Scientist: The surface in question lies on a FixJ family two-component response regulator from Burkholderiaceae. It takes in a helix near the start of the chain, some neighboring loops and the beginning of a later helix. The binder is a helical minibinder of 91 residues.

The target sequence is: MAIVYLVDDDALIRRSLAGLLKSAGHTATCFESGEAFLASETVAQACCILLDLKLGGMNGLDVQRALIERGTAIPVIFISSHGEEEVVDKALRQGAIAFFHKPFSVDRILALIDEIGTRQRSAASPS

The starting design is: SEEEREEIIRKFIKALEKLIKIVDDEEDREVAKKLAKKLIEFLKAEDLSKEEREEAYEELKWEFFLFAYAFILENGNFDELLEELKEFKNQ

This is the structural model for those sequences.
Amino acid sequence: MAIVYLVDDDALIRRSLAGLLKSAGHTATCFESGEAFLASETVAQACCILLDLKLGGMNGLDVQRALIERGTAIPVIFISSHGEEEVVDKALRQGAIAFFHKPFSVDRILALIDEIGTRQRSAASPS
Amino acid sequence: SEEEREEIIRKFIKALEKLIKIVDDEEDREVAKKLAKKLIEFLKAEDLSKEEREEAYEELKWEFFLFAYAFILENGNFDELLEELKEFKNQ
């Protein structure tokens, strides 16, 4: 089970991804804006953050930058409606672990989340 | 061809109608209605190039698939709808 934070201003995406995450045995906490997400005090509990690049207010790169400035180590996974290559390169250089273009594979994103959760549980309990 | 695309769109409308009938949560119903509005706007759009129409349709198809698949996984096995989603995704 992983706690996943989801930041996307599209209610269809939030509802759909939250349902998919729940079906895979994860917990989703959703935010409709970057501002609402950054105002949250519980980010440190997330396994990873699904972050839409194109948000109505702060864009996803602004949110990522704010997380870096806060010293947040939580993995960031971007999603985007379009292939903005210069933006993708910047996001990855800033430390995002993945970038999925919409339309994206549900199976791939769930598999990545499972892998992150497994690695974090292994790191938290080294033998 | 144009006839193949029209048939695919009719299948999309039929699948969406089935989905709207079975959602029982107000939030899910509102999301399904938003998707229907997007489809209607797509069908009414007259200023799109062929490429723009194809991109808009692929995005609509993906949004429908994402929502319907999540709904099916949360609420149980809907074999007939699942088969339509698989056919729809592959087109």
């Amino acid at each position: 089970m992983a706690i996943v934070y989801l930041v996307d201003d599209d209610a269809l995406i939030r509802r759909s991804l939250a349902g998919l995450l729940k079906s895979a045995g994860h917990t989703a906490t959703c935010f409709e804006s970057g501002e609402a997400f950054l105002a949250s005090e519980t980010v440190a509990q997330a396994c990873c953050i699904l972050l839409d690049l194109k948000l109505g207010g702060m864009n996803g790169l602004d949110v990522q930058r704010a997380l870096i400035e806060r010293g947040t180590a939580i993995p960031v996974i971007f999603i985007s409606s379009h292939g903005e290559e210069e933006v993708v390169d910047k996001a990855l250089r800033q430390g995002a672990i993945a970038f999925f273009h919409k339309p994206f594979s549900v199976d791939r994103i769930l598999a990545l989340i499972d892998e992150i959760g497994t690695r974090q549980r292994s790191a938290a309990s080294p033998s | 061809s144009e006839e193949e695309r029209e048939e695919i769109i009719r299948k999309f409308i039929k699948a969406l109608e089935k989905l709207i009938k079975i959602v029982d949560d107000e939030e899910d119903r509102e999301v399904a209605k938003k998707l229907a509005k997007k489809l209607i706007e797509f069908l009414k759009a007259e200023d799109l190039s062929k490429e723009e129409r194809e991109e808009a349709y692929e995005e609509l198809k993906w949004e429908f698939f994402l929502f319907a698949y999540a709904f099916i996984l949360e609420n149980g096995n809907f074999d007939e709808l699942l088969e339509e989603l698989k056919e729809f995704k592959n087109q």

Colleague: All the structures and binding effects here are computed rather than measured, and they may be mistaken. The starting design has no reliably predicted position on the target, and it is our first working design.

Scientist: Does the mutant with K38L in the binder's second helix and F67Y in its third hold on to the target more tightly?

Colleague: Seemingly not; its predicted grip loosens. One substitution removes a positive charge and the other adds a hydroxyl to an aromatic ring. Neither design docks convincingly, so contacts cannot explain the drop or assign it to either change. We keep the starting design.

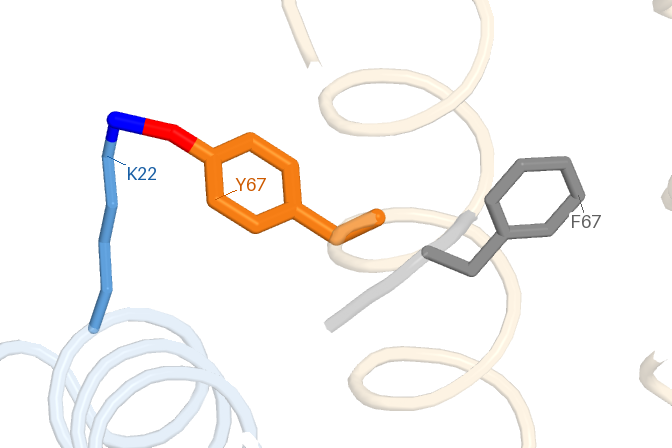
F67Y near target Lys22, with the old binder laid onto the new pose, the old side chain gray, the new one orange and target residues blue. Throughout, dashed lines are the polar contacts of just the one model drawn; the text follows the consensus of the predictions, so the two can differ.

Scientist: Is V31I, in the second helix, predicted to improve on the working design?

Colleague: Yes, a large predicted improvement. The binder now takes up a well-defined position, with its Ile31 against the target's Ala11, Leu12 and Arg15. Isoleucine keeps valine's branched shape and adds one carbon, which may be enough to fill the space beside that helix and exclude water. This mutant becomes the working design.

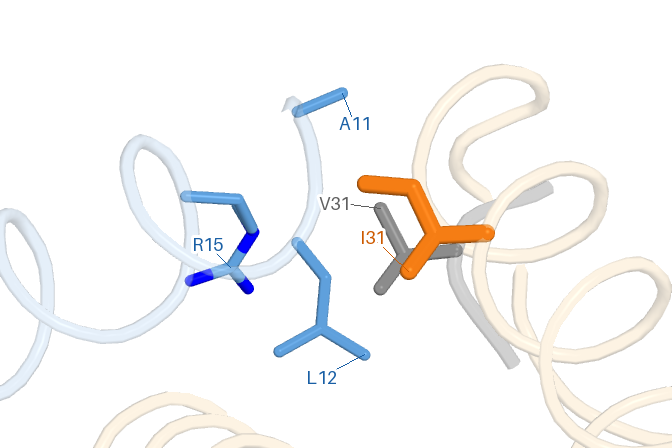
V31I with target Ala11, Leu12 and Arg15.

Scientist: Is L35P in the second helix, together with F67M, an upgrade?

Colleague: No, a steep downgrade in the prediction. The binder's Leu35 and Phe67 both rest on target Leu12, and the mutant has no dependable placement. Proline lacks the backbone hydrogen that a helix needs, while methionine replaces a flat ring with a flexible chain. Either could be responsible, and we take neither.

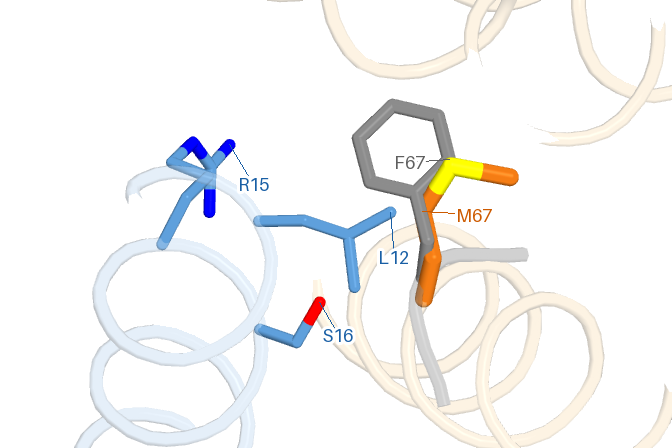
F67M with target Leu12, Arg15 and Ser16.

Scientist: Will D28E in the second helix and Y69W in the third let the binder engage the target more strongly?

Colleague: No, about as strongly, going by the model. Binder Glu28 keeps the salt bridge that aspartate makes with target Arg15 and adds some packing against it. Trp69 lies on target Leu20, as the tyrosine does. Meanwhile, binder Glu63 loses touch with target Leu12, and binder Ala70 with Leu20, so gains and losses may cancel. The working design stays.

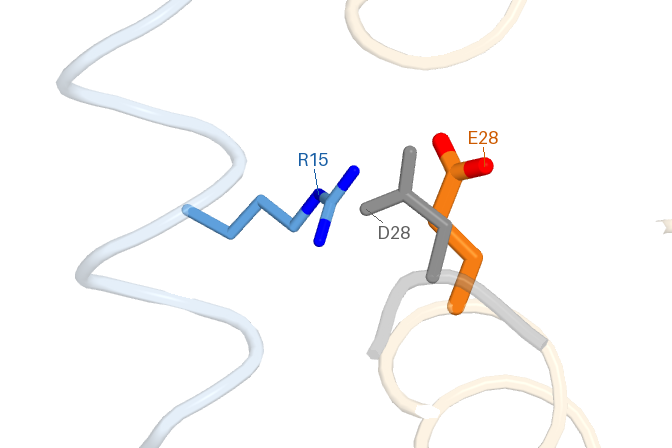
D28E with target Arg15.

Scientist: Are E6K in the first helix and N90K in the final loop a gain or a loss for binding?

Colleague: Seemingly neither; the prediction is a wash. Both make the binder more positive, but neither position has a lasting contact with the target before or after. We leave them out.

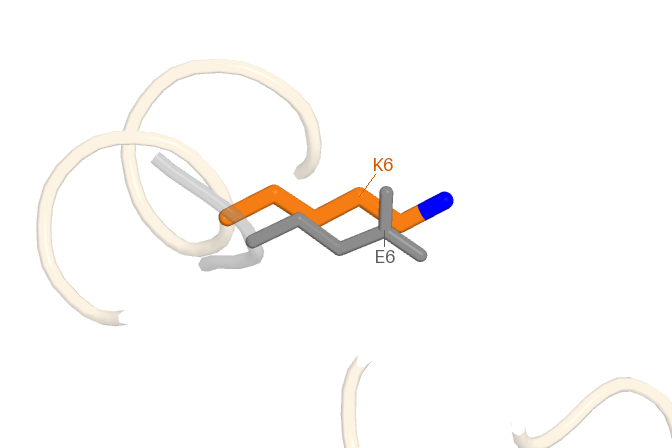
E6K, with no target residue close enough to be drawn.

Scientist: Do G76P and F88L, both in the fourth helix, make the association less stable?

Colleague: No, it is predicted to become more stable. Neither position holds a steady contact with the target in either design, so the contacts do not explain this. Proline restricts a backbone that glycine leaves flexible, and leucine could alter the binder's internal packing, but those are guesses. Both substitutions enter the working design.

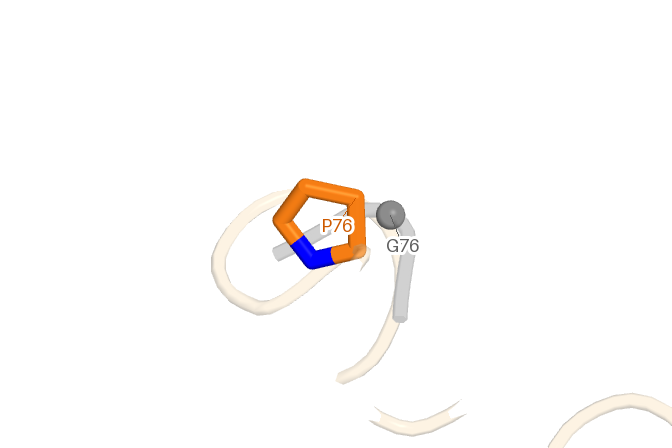
G76P, with no target residue near enough to show.

Scientist: Does the F67H mutant hold on more tightly?

Colleague: Seemingly not; its modelled grip loosens sharply. Binder Phe67 lies against target Leu12 and Arg15, and with histidine there the binder no longer settles on a clear site. This substitution comes alone, so the loss belongs to position 67. Histidine is aromatic but smaller and more polar, which suggests that the spot wants a broad, nonpolar ring. That would also fit the tyrosine and methionine mutants, though each carries another change. Phenylalanine stays.

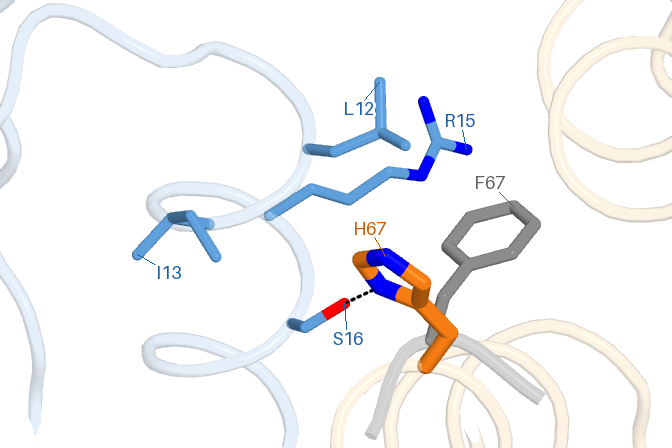
F67H with target Leu12, Ile13, Arg15 and Ser16.

Scientist: Are W62V and F67M, both in the third helix, predicted to be an improvement?

Colleague: No, a long step backward in the prediction. Binder Trp62 packs against target Ile13, Lys102, Pro103 and Phe104, and hydrogen-bonds to the backbone of Phe104. Valine has neither the reach nor a side-chain donor to do that. Phe67 also gives up its ring over Leu12 and Arg15, and the docking becomes uncertain. We cannot divide the blame, and both aromatic residues remain.

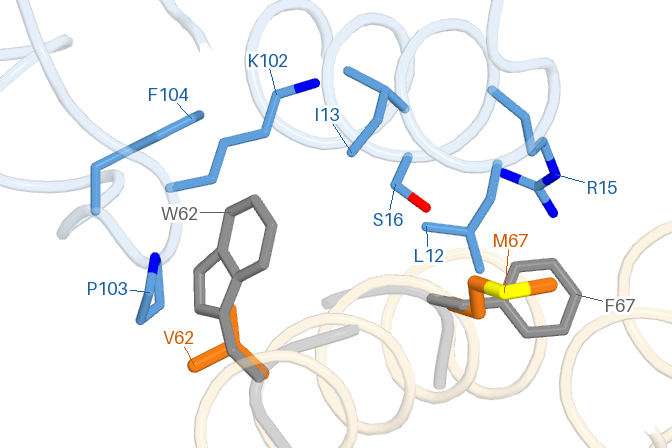
W62V and F67M, laid onto the earlier design's pose, with target Leu12, Ile13, Arg15, Ser16, Lys102, Pro103 and Phe104.

Scientist: Is I22V in the first helix, with E59M in the third, an upgrade?

Colleague: Yes, a predicted upgrade. Binder Glu59 hydrogen-bonds to target Ser81, whereas Met59 lies against target Lys102 and Pro103. A flexible, nonpolar chain plausibly suits the proline ring and the carbon stem of lysine, and an exposed hydrogen bond may cost little to lose. Position 22 has no regular target contact either way, but it could contribute indirectly. We carry both forward.

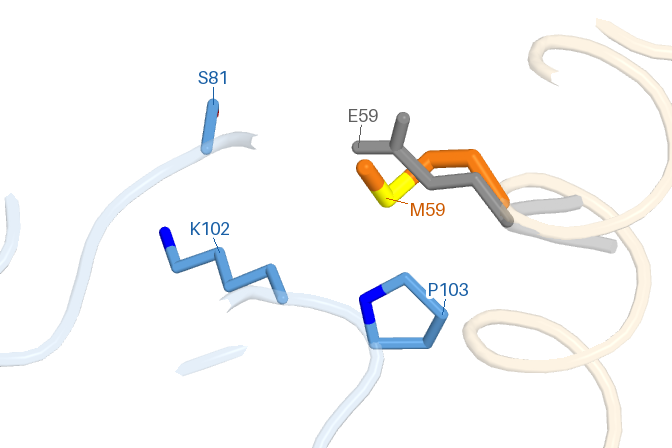
E59M with target Ser81, Lys102 and Pro103.

Scientist: Will E74Y, in the third helix, let the binder engage more strongly?

Colleague: No, about as strongly, as modelled. Binder Glu74 forms a salt bridge with target Arg15. Tyrosine instead packs against target Arg15 and Gly19 and hydrogen-bonds to their backbone, while binder Glu27 picks up a salt bridge to Arg15. It looks like an even exchange, so we keep Glu74.

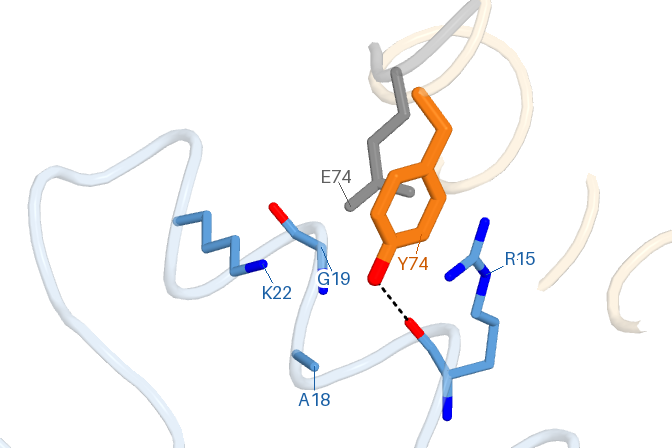
E74Y with target Arg15, Ala18, Gly19 and Lys22.

Scientist: Gain or loss for D25E, in the loop before the second helix, and E27Q, within that helix?

Colleague: Seemingly neither; predicted binding is about level. One lengthens an acidic side chain and the other removes a charge, but neither position touches the target consistently in either design. The working design is unchanged.

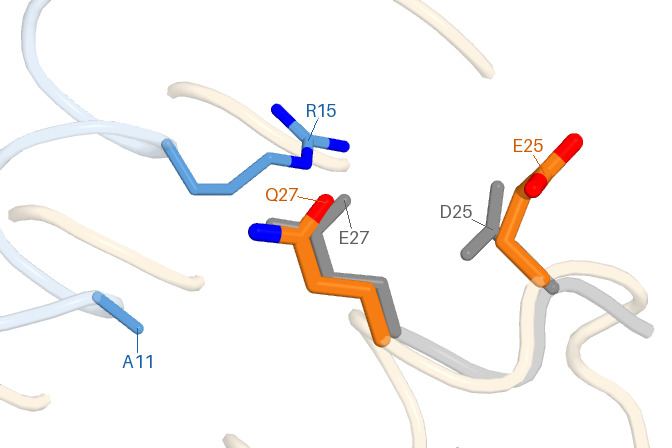
D25E and E27Q with target Ala11 and Arg15.

Scientist: Does E63P, in the third helix, make the association less stable?

Colleague: Yes, far less stable in the prediction. Binder Glu63 packs on target Leu12 but also sits near the like charge of target Asp10. Proline removes that charge, yet no trustworthy binding position remains. It probably distorts the helix that carries Trp62 and Phe67, outweighing any relief from repulsion. We keep the glutamate.

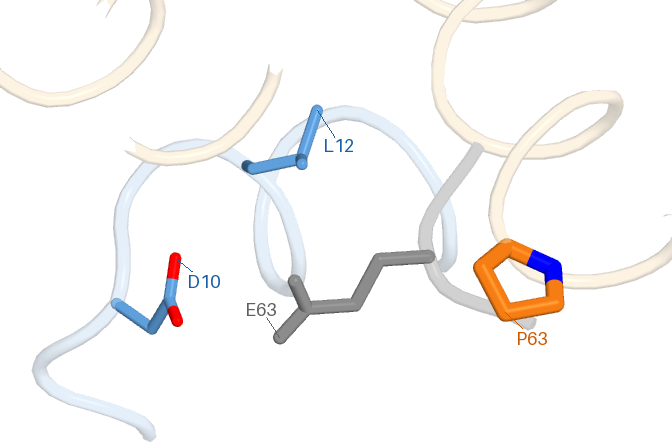
E63P with target Asp10 and Leu12.

Scientist: With E27L in the second helix alongside E63P, does the mutant hold on more tightly than the working design?

Colleague: Seemingly not; the computed grip is again much looser. Binder Glu27 has no steady target contact to lose, while Glu63 has its packing on target Leu12, and this mutant cannot be placed with confidence either. The proline alone produces such a loss, and leucine does not rescue it. Both are left out.

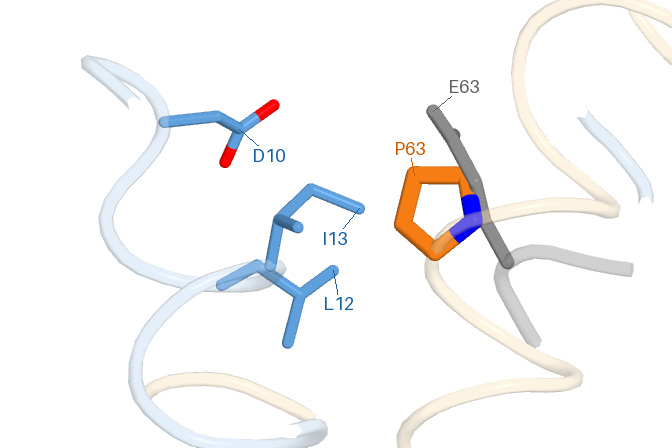
E63P with target Asp10, Leu12 and Ile13.

Scientist: Is Y69R, in the third helix, predicted to be an improvement?

Colleague: Yes, the model has it as an improvement. In the working design, binder Tyr69 only grazes target Leu20. Arg69 packs against that leucine and forms a salt bridge with target Asp107, although binder Leu66 loses its own contact with Leu20. Arginine's long stem and charged tip seem to suit a nonpolar patch with an acid beside it. The earlier tryptophan offers packing without charge, and its mutant comes out level. Arg69 joins the working design.

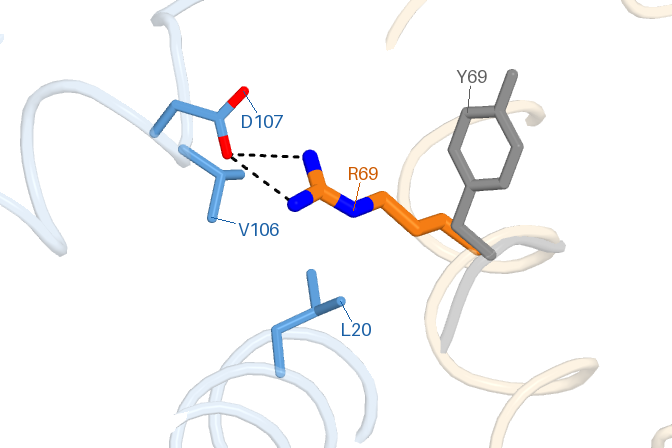
Y69R with target Leu20, Val106 and Asp107.

Scientist: Are L66K and F67Q, neighbors in the third helix, an upgrade?

Colleague: No, a severe predicted downgrade. Binder Leu66 packs on target Ser16, and Phe67 on Leu12 and Arg15, while the mutant finds no convincing fit. Charged and polar groups are costly to bury, and glutamine continues the poor showing of replacements for Phe67. The lysine's own share is unknown. We adopt neither.

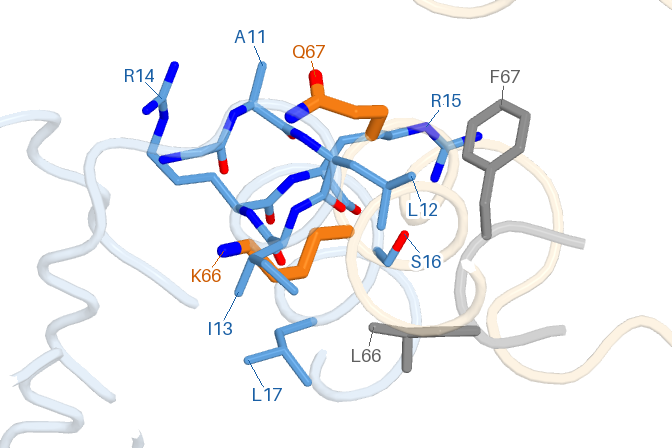
L66K and F67Q, laid onto the earlier design's pose, with the target stretch from Asp10 to Leu17.

Scientist: Will E58R, in the third helix, let the binder engage more strongly?

Colleague: No, it is expected to engage about as strongly. Binder Glu58 has no persistent target contact, and arginine merely brushes target Pro103, apparently too little to matter. Glu58 stays.

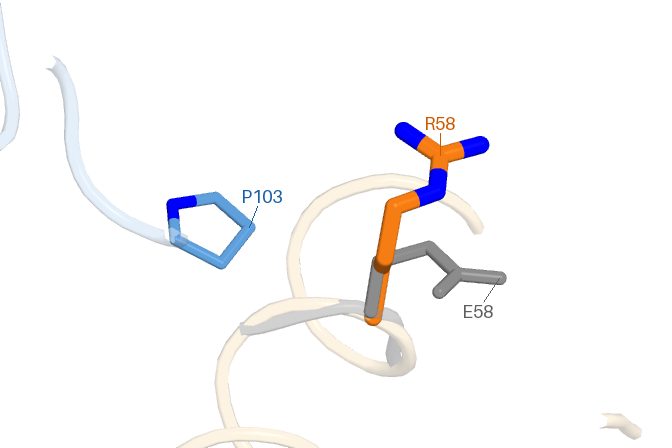
E58R with target Pro103.

Scientist: Which design comes out best overall?

Colleague: The one carrying I22V, V31I, E59M, Y69R, G76P and F88L. It is predicted to bind far better than the starting design, with a confidently modelled interface.

Its sequence is: SEEEREEIIRKFIKALEKLIKVVDDEEDREIAKKLAKKLIEFLKAEDLSKEEREEAYEMLKWEFFLFARAFILENPNFDELLEELKELKNQ

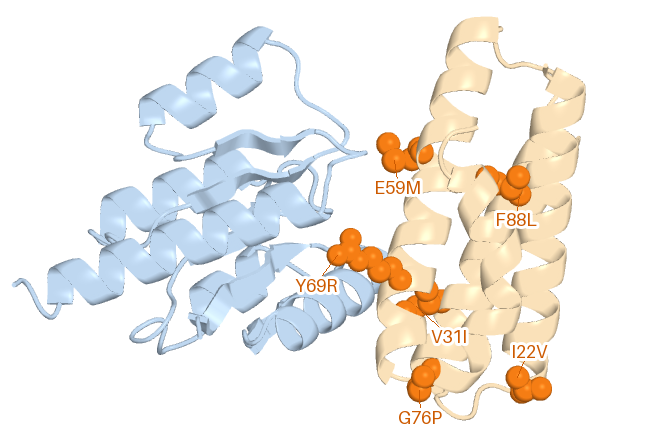
The whole final complex, with the target pale blue, the binder pale orange and the side chains that differ from the start as orange spheres.

Scientist: What does this target want from a binder?

Colleague: The predictions favor nonpolar packing around target Leu12 from binder Ile31, Leu35 and Phe67. The clearest evidence is for isoleucine over valine at 31 and phenylalanine over histidine at 67. Against the target's Lys102 to Phe104 loop, the favored design has Trp62, with its bulk and its hydrogen bond to the backbone, and nonpolar Met59, although neither is changed in isolation. Binder Leu66, Ala70 and Leu73 cover the target helix from Ser16 to Ser23.

The predictions also favor complementary charges around that packing: acidic binder residues at 28 and 74 for target Arg15, and arginine at 69 to reach across target Leu20 to Asp107. Position 74 tolerates tyrosine, and the charge changes away from the contact surface make little difference. What they suggest avoiding is proline within the helices that face the target, the loss of the large aromatic side chains at 62 and 67, and polar groups in the nonpolar center of the interface.